Reading side-chain substitutions in a nanobody designed against BamE

The target is the bacterial outer membrane protein assembly factor BamE: MNQASYPRLEMADDLIHDRTLYGKTKAEVIELLGKPSNDGYFKTYDLVYWLGPSRGGFSVDSEWLLIQLNDSGRVSKYELGRD

The starting nanobody, numbered sequentially like the target: QVQLQESGGGLVQAGGSLRLSCAASGNIFFILSAGWYRQAPGKERELVASITLQGDTNYADSVKGRFTISRDNAKNTVYLQMNSLKPEDTAVYYCAALLLYRSPSDPSGGPAYTYWGQGTQVTVSS

The predicted pose of the binder on its target:
């Protein structure tokens, strides 16, 4: 059986179970995403990544990925932010 | 429906070039990281190239200097430029990506999932 015939189906089955960022350590996140970005707006987050200009028309805002670690040093929350 | 769709494969003579594309579509916001993998008949799937959110790249030794991974974030697309192709590069090439989903019920953020494309055949004749 050709493994190519299963990749899309396997990913669909994993949608509910996917916790790719949740539970990862800081080092594991850096391995996946690279070094965090520097910013002046999101000081309450542990890891911050610039995603580029907002896609909503003429806005000059940027989109950011904002990551919190729990007391065990593992990702407990991530969300999008705008500045 | 989130999908990764590879394109750009085909038959090419040794020494030739191909450019593979992997387009993410559906209710996705952003590609967080991505990679190209390949599998030749009877072999295990192997990583060929990867790219992080920040643009850091990594390559298998067998393709270093010949292949280049890149991304176009505005188009949610990842590319593999393959130069100086050899018969041993013959394989099905798969795109895999960690995709950030924007949920209608949680506009501040959604889950990130790993998706795989269906694969595209690359055949390099001698």
């Amino acid at each position: 059986m050709n493994q190519a015939s299963y990749p899309r189906l396997e990913m669909a089955d994993d949608l509910i179970h996917d916790r790719t960022l949740y539970g990862k350590t800081k080092a594991e996140v850096i391995e996946l995403l690279g070094k965090p970005s520097n910013d002046g707006y999101f000081k309450t987050y542990d890891l911050v990544y610039w995603l580029g200009p907002s896609r909503g028309g003429f806005s000059v805002d940027s989109e950011w990925l904002l990551i919190q670690l729990n007391d065990s040093g593992r990702v407990s929350k991530y969300e999008l932010g705008r500045d | 429906q989130v999908q990764l769709q590879e394109s750009g494969g085909g038959l090419v003579q040794a020494g030739g070039s191909l450019r593979l594309s992997c387009a993410a579509s559906g209710n996705i916001f952003f590609i967080l990281s991505a990679g190209w993998y390949r599998q030749a008949p009877g072999k295990e799937r192997e990583l060929v190239a990867s790219i992080t959110l920040q643009g850091d790249t990594n390559y298998a030794d067998s393709v270093k200097g010949r292949f280049t991974i890149s991304r176009d974030n505005a188009k949610n697309t990842v590319y593999l430029q393959m130069n100086s192709l050899k018969p041993e590069d013959t394989a099905v090439y798969y795109c895999a990506a960690l995709l950030l989903y924007r949920s209608p019920s949680d506009p501040s953020g959604g889950p990130a999932y790993t998706y795989w494309g269906q694969g595209t055949q690359v055949t390099v004749s001698s």

Every structure and outcome here is a computed prediction, with no experimental check.

Round 1 makes four substitutions in the nanobody: F to L at position 30, T to G at 52, L to T at 53 and D to S at 56. In CDR1, F30 rests on BamE's L51 and R55. In CDR2, T52 lies against target residues 32 to 34, and D56 grazes G34 and K35. L53 makes a backbone hydrogen bond with BamE's L33 and nestles among L33, Y49 and L51. The set seems to hurt predicted binding badly, leaving no reliable pose. Stripping hydrophobic bulk is a plausible cause, but no single change can be blamed.

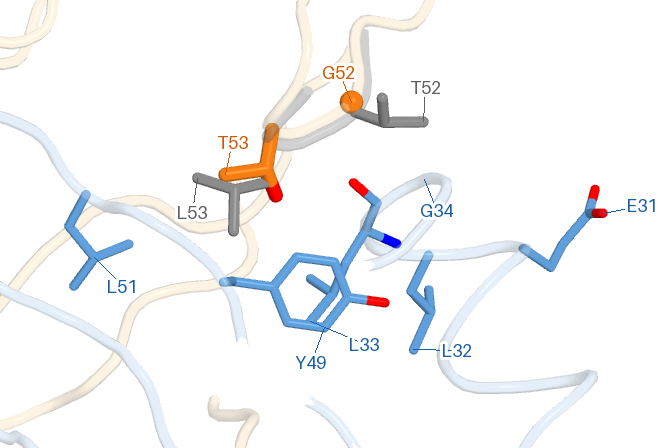
L53T and T52G overlaid on the earlier pose near BamE's L33, Y49 and L51, with old side chains gray, new ones orange and target residues blue. Throughout, dashed lines are the polar contacts of just the one model drawn; the description keeps to bonds found in a majority of the models.

Round 2 tries L to Y at position 32 in CDR1, where the leucine touches BamE's L65. Modelled with the target, this variant is seemingly a far weaker binder, and its placement is uncertain. A bulky ring with a polar tip may not fit this hydrophobic spot.

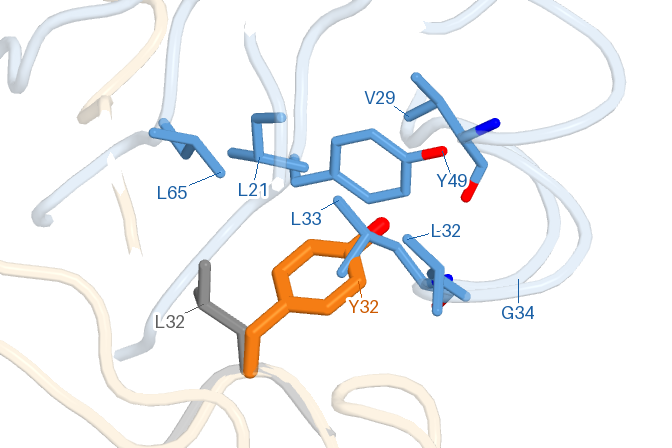
L32Y overlaid on the earlier pose near BamE's L21, L33 and L65.

Round 3 is S to R at position 108 in CDR3, which pairs backbone to backbone with BamE's strand residue L80. With this substitution, predicted binding would probably be about the same. The pose shifts, and arginine keeps the backbone bond while adding a salt bridge to BamE's E79. Exposed charge pairs often gain little over contact with water, which may apply here.

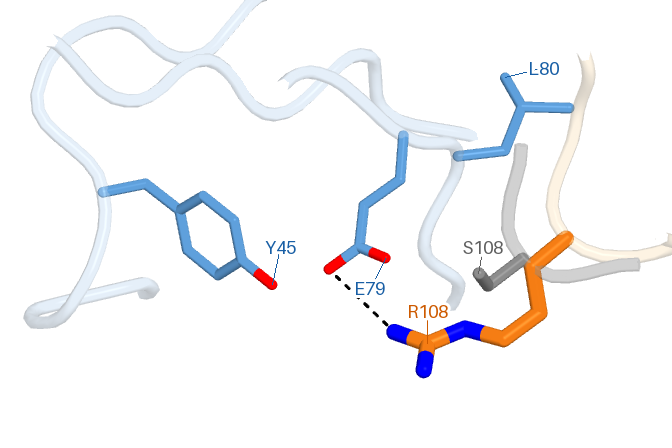
S108R with BamE's Y45, E79 and L80.

Round 4 changes P to E at position 111, a CDR3 residue that only brushes BamE's Y78. The substitution shifts predicted binding favorably and is carried forward. Glutamate forms a salt bridge with BamE's R19, the pose moves, and the nanobody's R102 settles against the target's L80. The gain could come from the charge pair, from a loop freed of proline, or both.

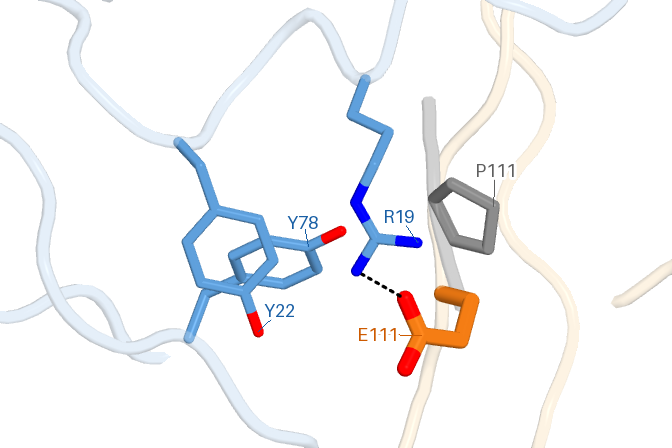
P111E with BamE's R19, Y22 and Y78.

Round 5 is R to N at position 102 in CDR3. Besides lying on BamE's L80, the arginine pairs with E63, though it sits near the like-charged R82. This seems to hurt predicted binding. Asparagine loses the salt bridge and hardly reaches L80, suggesting that arginine's length and charge outweigh any repulsion.

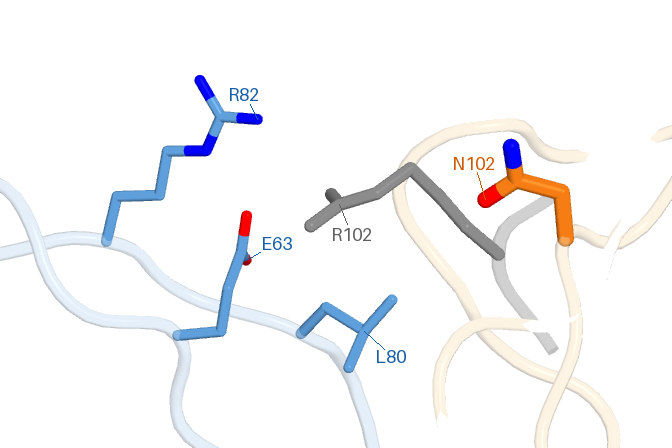
R102N with BamE's E63, L80 and R82.

Round 6 puts Y in place of L at position 98, where CDR3 meets BamE's loop residues T20 and L21. The modelled variant appears to be a much weaker binder. Yet tyrosine keeps both contacts, hydrogen bonds to both backbones and reaches the target's L32, while the nanobody's F30 gains contact with BamE's R55. These contacts do not explain the loss.

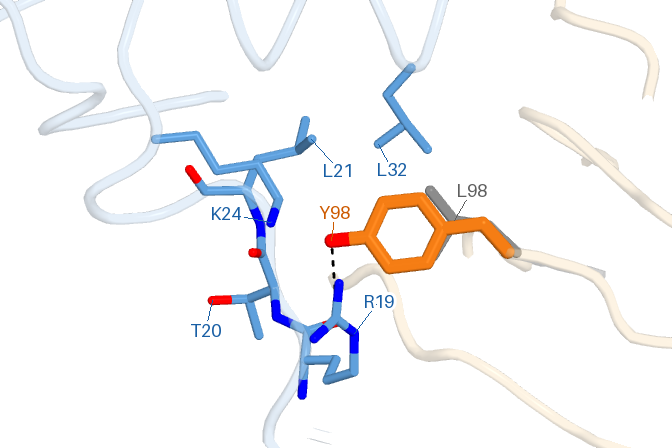
L98Y with BamE's T20, L21 and L32.

Round 7 tests L to Y at position 53, the CDR2 leucine lodged among BamE's L33, Y49 and L51. If this change were made, predicted binding would probably be severely compromised. No dependable pose emerges. The pocket may be too snug for tyrosine, and crowding could disturb the backbone bond too.

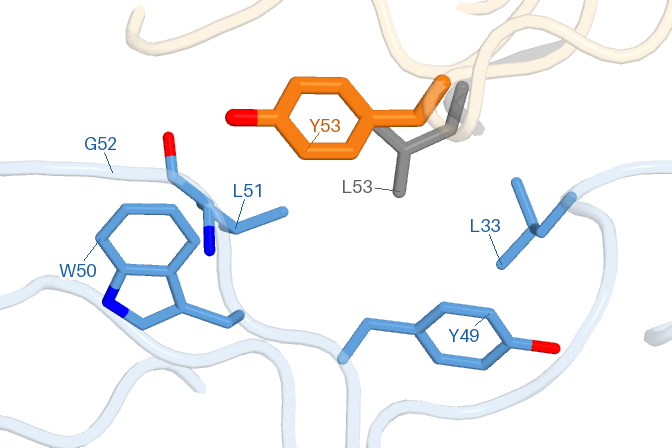
L53Y with BamE's L33, Y49 and L51.

Round 8 is S to Q at position 33 in CDR1, where serine makes only glancing contact with BamE's helix residue L32. Placed in the best design so far, it shifts predicted binding unfavorably. Glutamine does lean more fully on that leucine, but perhaps pays for bringing a polar amide to a greasy surface.

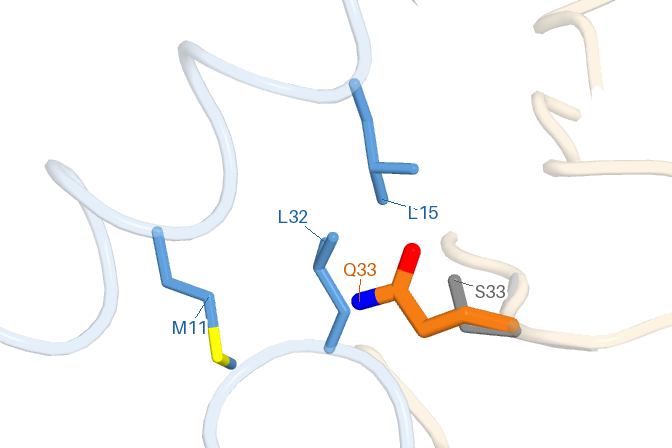
S33Q near BamE's M11, L15 and L32, with the old binder overlaid on the new pose.

Round 9 combines L to F at position 32, Q to E at 54, G to F at 110 and E to S at 111. The nanobody's L32 touches BamE's L65, G110 skims Y78, and E111 pairs with R19. Q54, in CDR2, hydrogen bonds to the target's S37 and to the backbones of L33 and K35. The combination looks very damaging to predicted binding and yields no trustworthy pose. Added rings, a lost salt bridge and a side chain that no longer donates hydrogen bonds are all suspects.

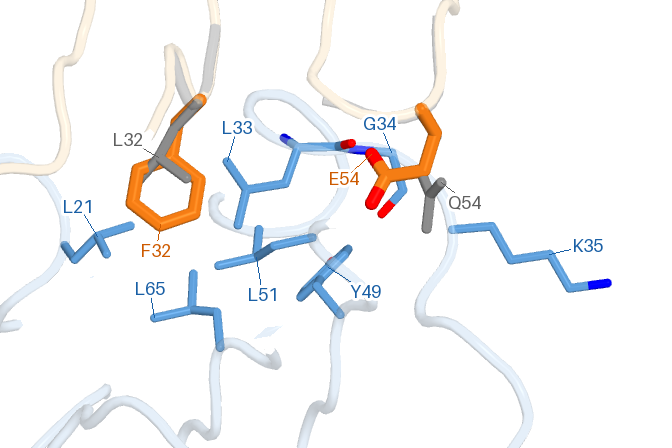
Q54E and L32F overlaid on the earlier pose near BamE's G34, K35, Y49 and L65.

Round 10 brings F to W at position 30, S to E at 33, A to R at 112 and Y to E at 113. F30 touches BamE's L51, S33 brushes its L32, and Y113 rests on R19. A112 fits against the target's L21 and Y78, with a backbone hydrogen bond to Y78. In the model this is seemingly a far weaker binder, with no settled placement. Charges beside hydrophobic patches may be responsible, though the effects cannot be separated.

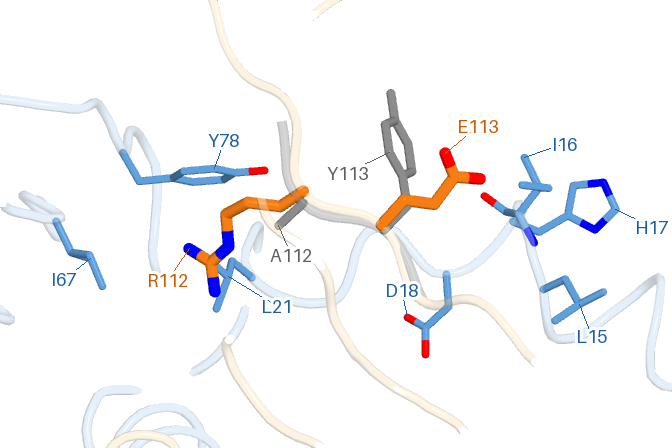
A112R and Y113E overlaid on the earlier pose near BamE's D18, L21 and Y78.

Round 11 makes L to I at positions 32 and 53, S to M at 33 and L to V at 98. The leucines contact BamE's L65, the pocket by Y49, and T20 and L21, respectively, while S33 grazes the target's L32. Predicted binding would probably suffer greatly, and the complex cannot be placed with confidence. All the new side chains are hydrophobic, so shape may matter: isoleucine and valine branch closer to the backbone than leucine does.

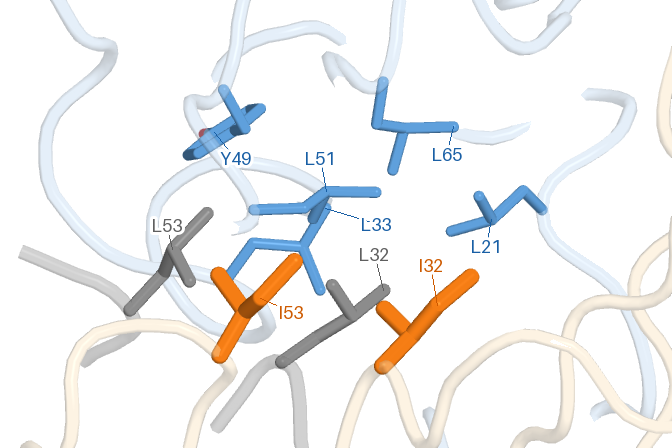
L53I and L32I with BamE's L33, Y49, L51 and L65.

Round 12 introduces S to P at position 33, S to R at 108, G to A at 110 and T to A at 114. S108 has its backbone bond to BamE's L80. The others make only light contact, S33 with the target's L32, G110 with Y78, and T114 around I16. Together they move predicted binding in a favorable direction, and all four are kept. P33 now sits on BamE's L32, A110 on L80 and A114 on I16, while R108 pairs with E79. Since R108 made little difference alone earlier, the compact nonpolar residues may matter more, but none is isolated.

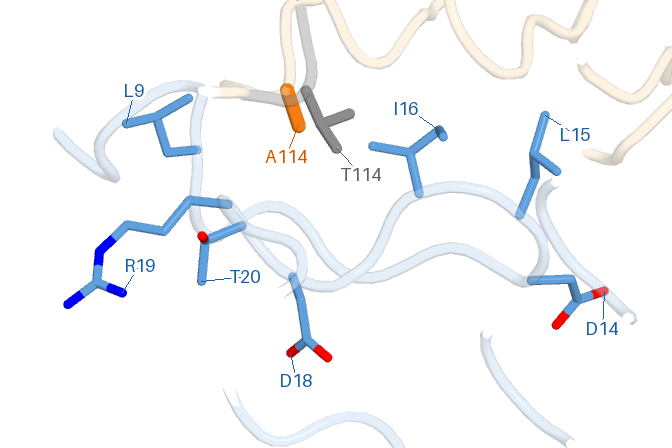
T114A with BamE's L15, I16, D18 and T20.

Round 13 makes F to V at position 29, F to A at 30, G to I at 35 and S to G at 105. F29 lies on BamE's L51, E63 and L80, with a backbone hydrogen bond to R55, and F30 touches L51 and R55. G35 and S105 have no consistent target contact. The group seems to help predicted binding and joins the best design so far. V29 retains only L80, A30 barely reaches L51 and G105 stays clear, but I35 meets BamE's helix at D13 and I16. The nanobody's framework L47 also reaches D13, its L32 trades the target's L65 for L33, and A114 trades I16 for R19. Smaller side chains may let the nanobody settle toward that helix.

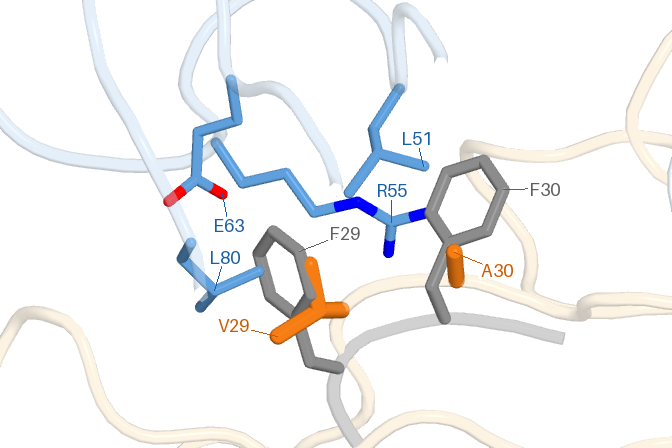
F29V and F30A with BamE's L51, R55, E63 and L80.

Round 14 reverses one of those changes, V to F at position 29, where valine touches BamE's L80. The modelled variant is apparently a far weaker binder, with no reliable pose. Earlier designs accommodated phenylalanine here, so the rearranged interface may have lost room for it.

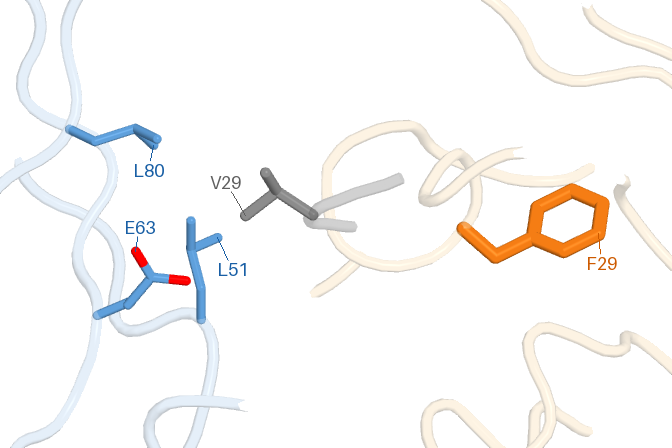
V29F overlaid on the earlier pose near BamE's L51, E63 and L80.

Round 15 tries I to D at position 35, L to I at 53, D to L at 56 and L to G at 98. I35 lies on BamE's D13 and I16, and L53 fills the pocket by Y49. D56 skims the target's G34 and K35, and L98 now just grazes R19 and T20. These changes would probably compromise predicted binding heavily, and no convincing pose remains. Aspartate facing BamE's D13 could be repelled, although any of the four may contribute.

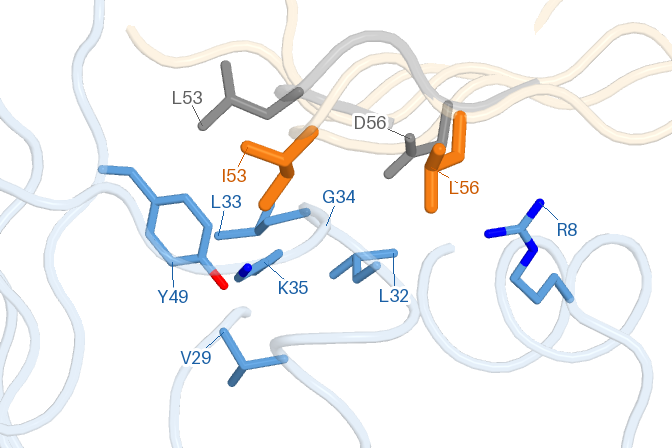
L53I and D56L overlaid on the earlier pose near BamE's L33, G34, K35 and Y49.

Round 16 is I to V at position 28, V to P at 29, R to Q at 108 and A to V at 114. I28 brushes BamE's R55, V29 touches L80, and A114 touches R19. R108 bonds with the target's Y45, E79 and L80. In the best design so far, the set shifts predicted binding very unfavorably and leaves the pose undetermined. Proline might distort CDR1, and glutamine cannot form the salt bridge, but the cause is unresolved.

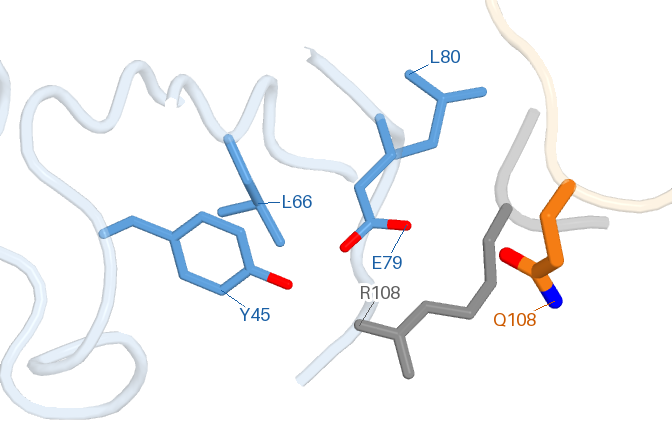
R108Q overlaid on the earlier pose near BamE's Y45, E79 and L80.

The overall best design comes from round 13 and also carries the substitutions from rounds 4 and 12. It has a confidently modelled interface and is predicted to bind far better than the start: QVQLQESGGGLVQAGGSLRLSCAASGNIVAILPAIWYRQAPGKERELVASITLQGDTNYADSVKGRFTISRDNAKNTVYLQMNSLKPEDTAVYYCAALLLYRSPGDPRGAEAYAYWGQGTQVTVSS

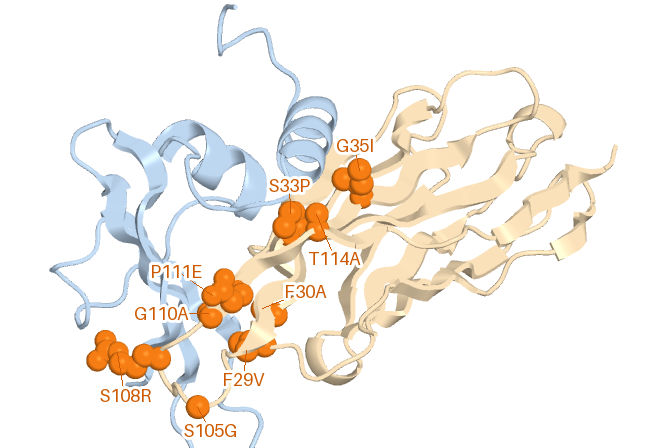
The whole final complex, with BamE pale blue, the nanobody pale orange and side chains that differ from the start as orange spheres.

The predictions favor a nanobody that holds BamE through backbone bonds and closely fitted side chains. In CDR2, that means leucine at 53 among the target's L33, Y49 and L51, with Q54 bonding to the neighboring loop. In CDR1, they favor leucine at 32, valine at 29 against BamE's L80, and, as parts of successful groups, P33 and I35 against its helices.

In CDR3, they favor backbone bonds from positions 108 and 112 to BamE's L80 and Y78, alanines at 110, 112 and 114, and an arginine at 102 that reaches the target's E63. Glutamate is preferred to proline at 111, although its salt bridge is not among the final contacts.

The substitutions to avoid, by these predictions, are tyrosine at 32, 53 or 98, glutamine at 33, asparagine at 102, and phenylalanine at 29 once the interface has rearranged. Extra contacts alone do not guarantee better predicted binding, so match each side chain's size and polarity to the patch it faces.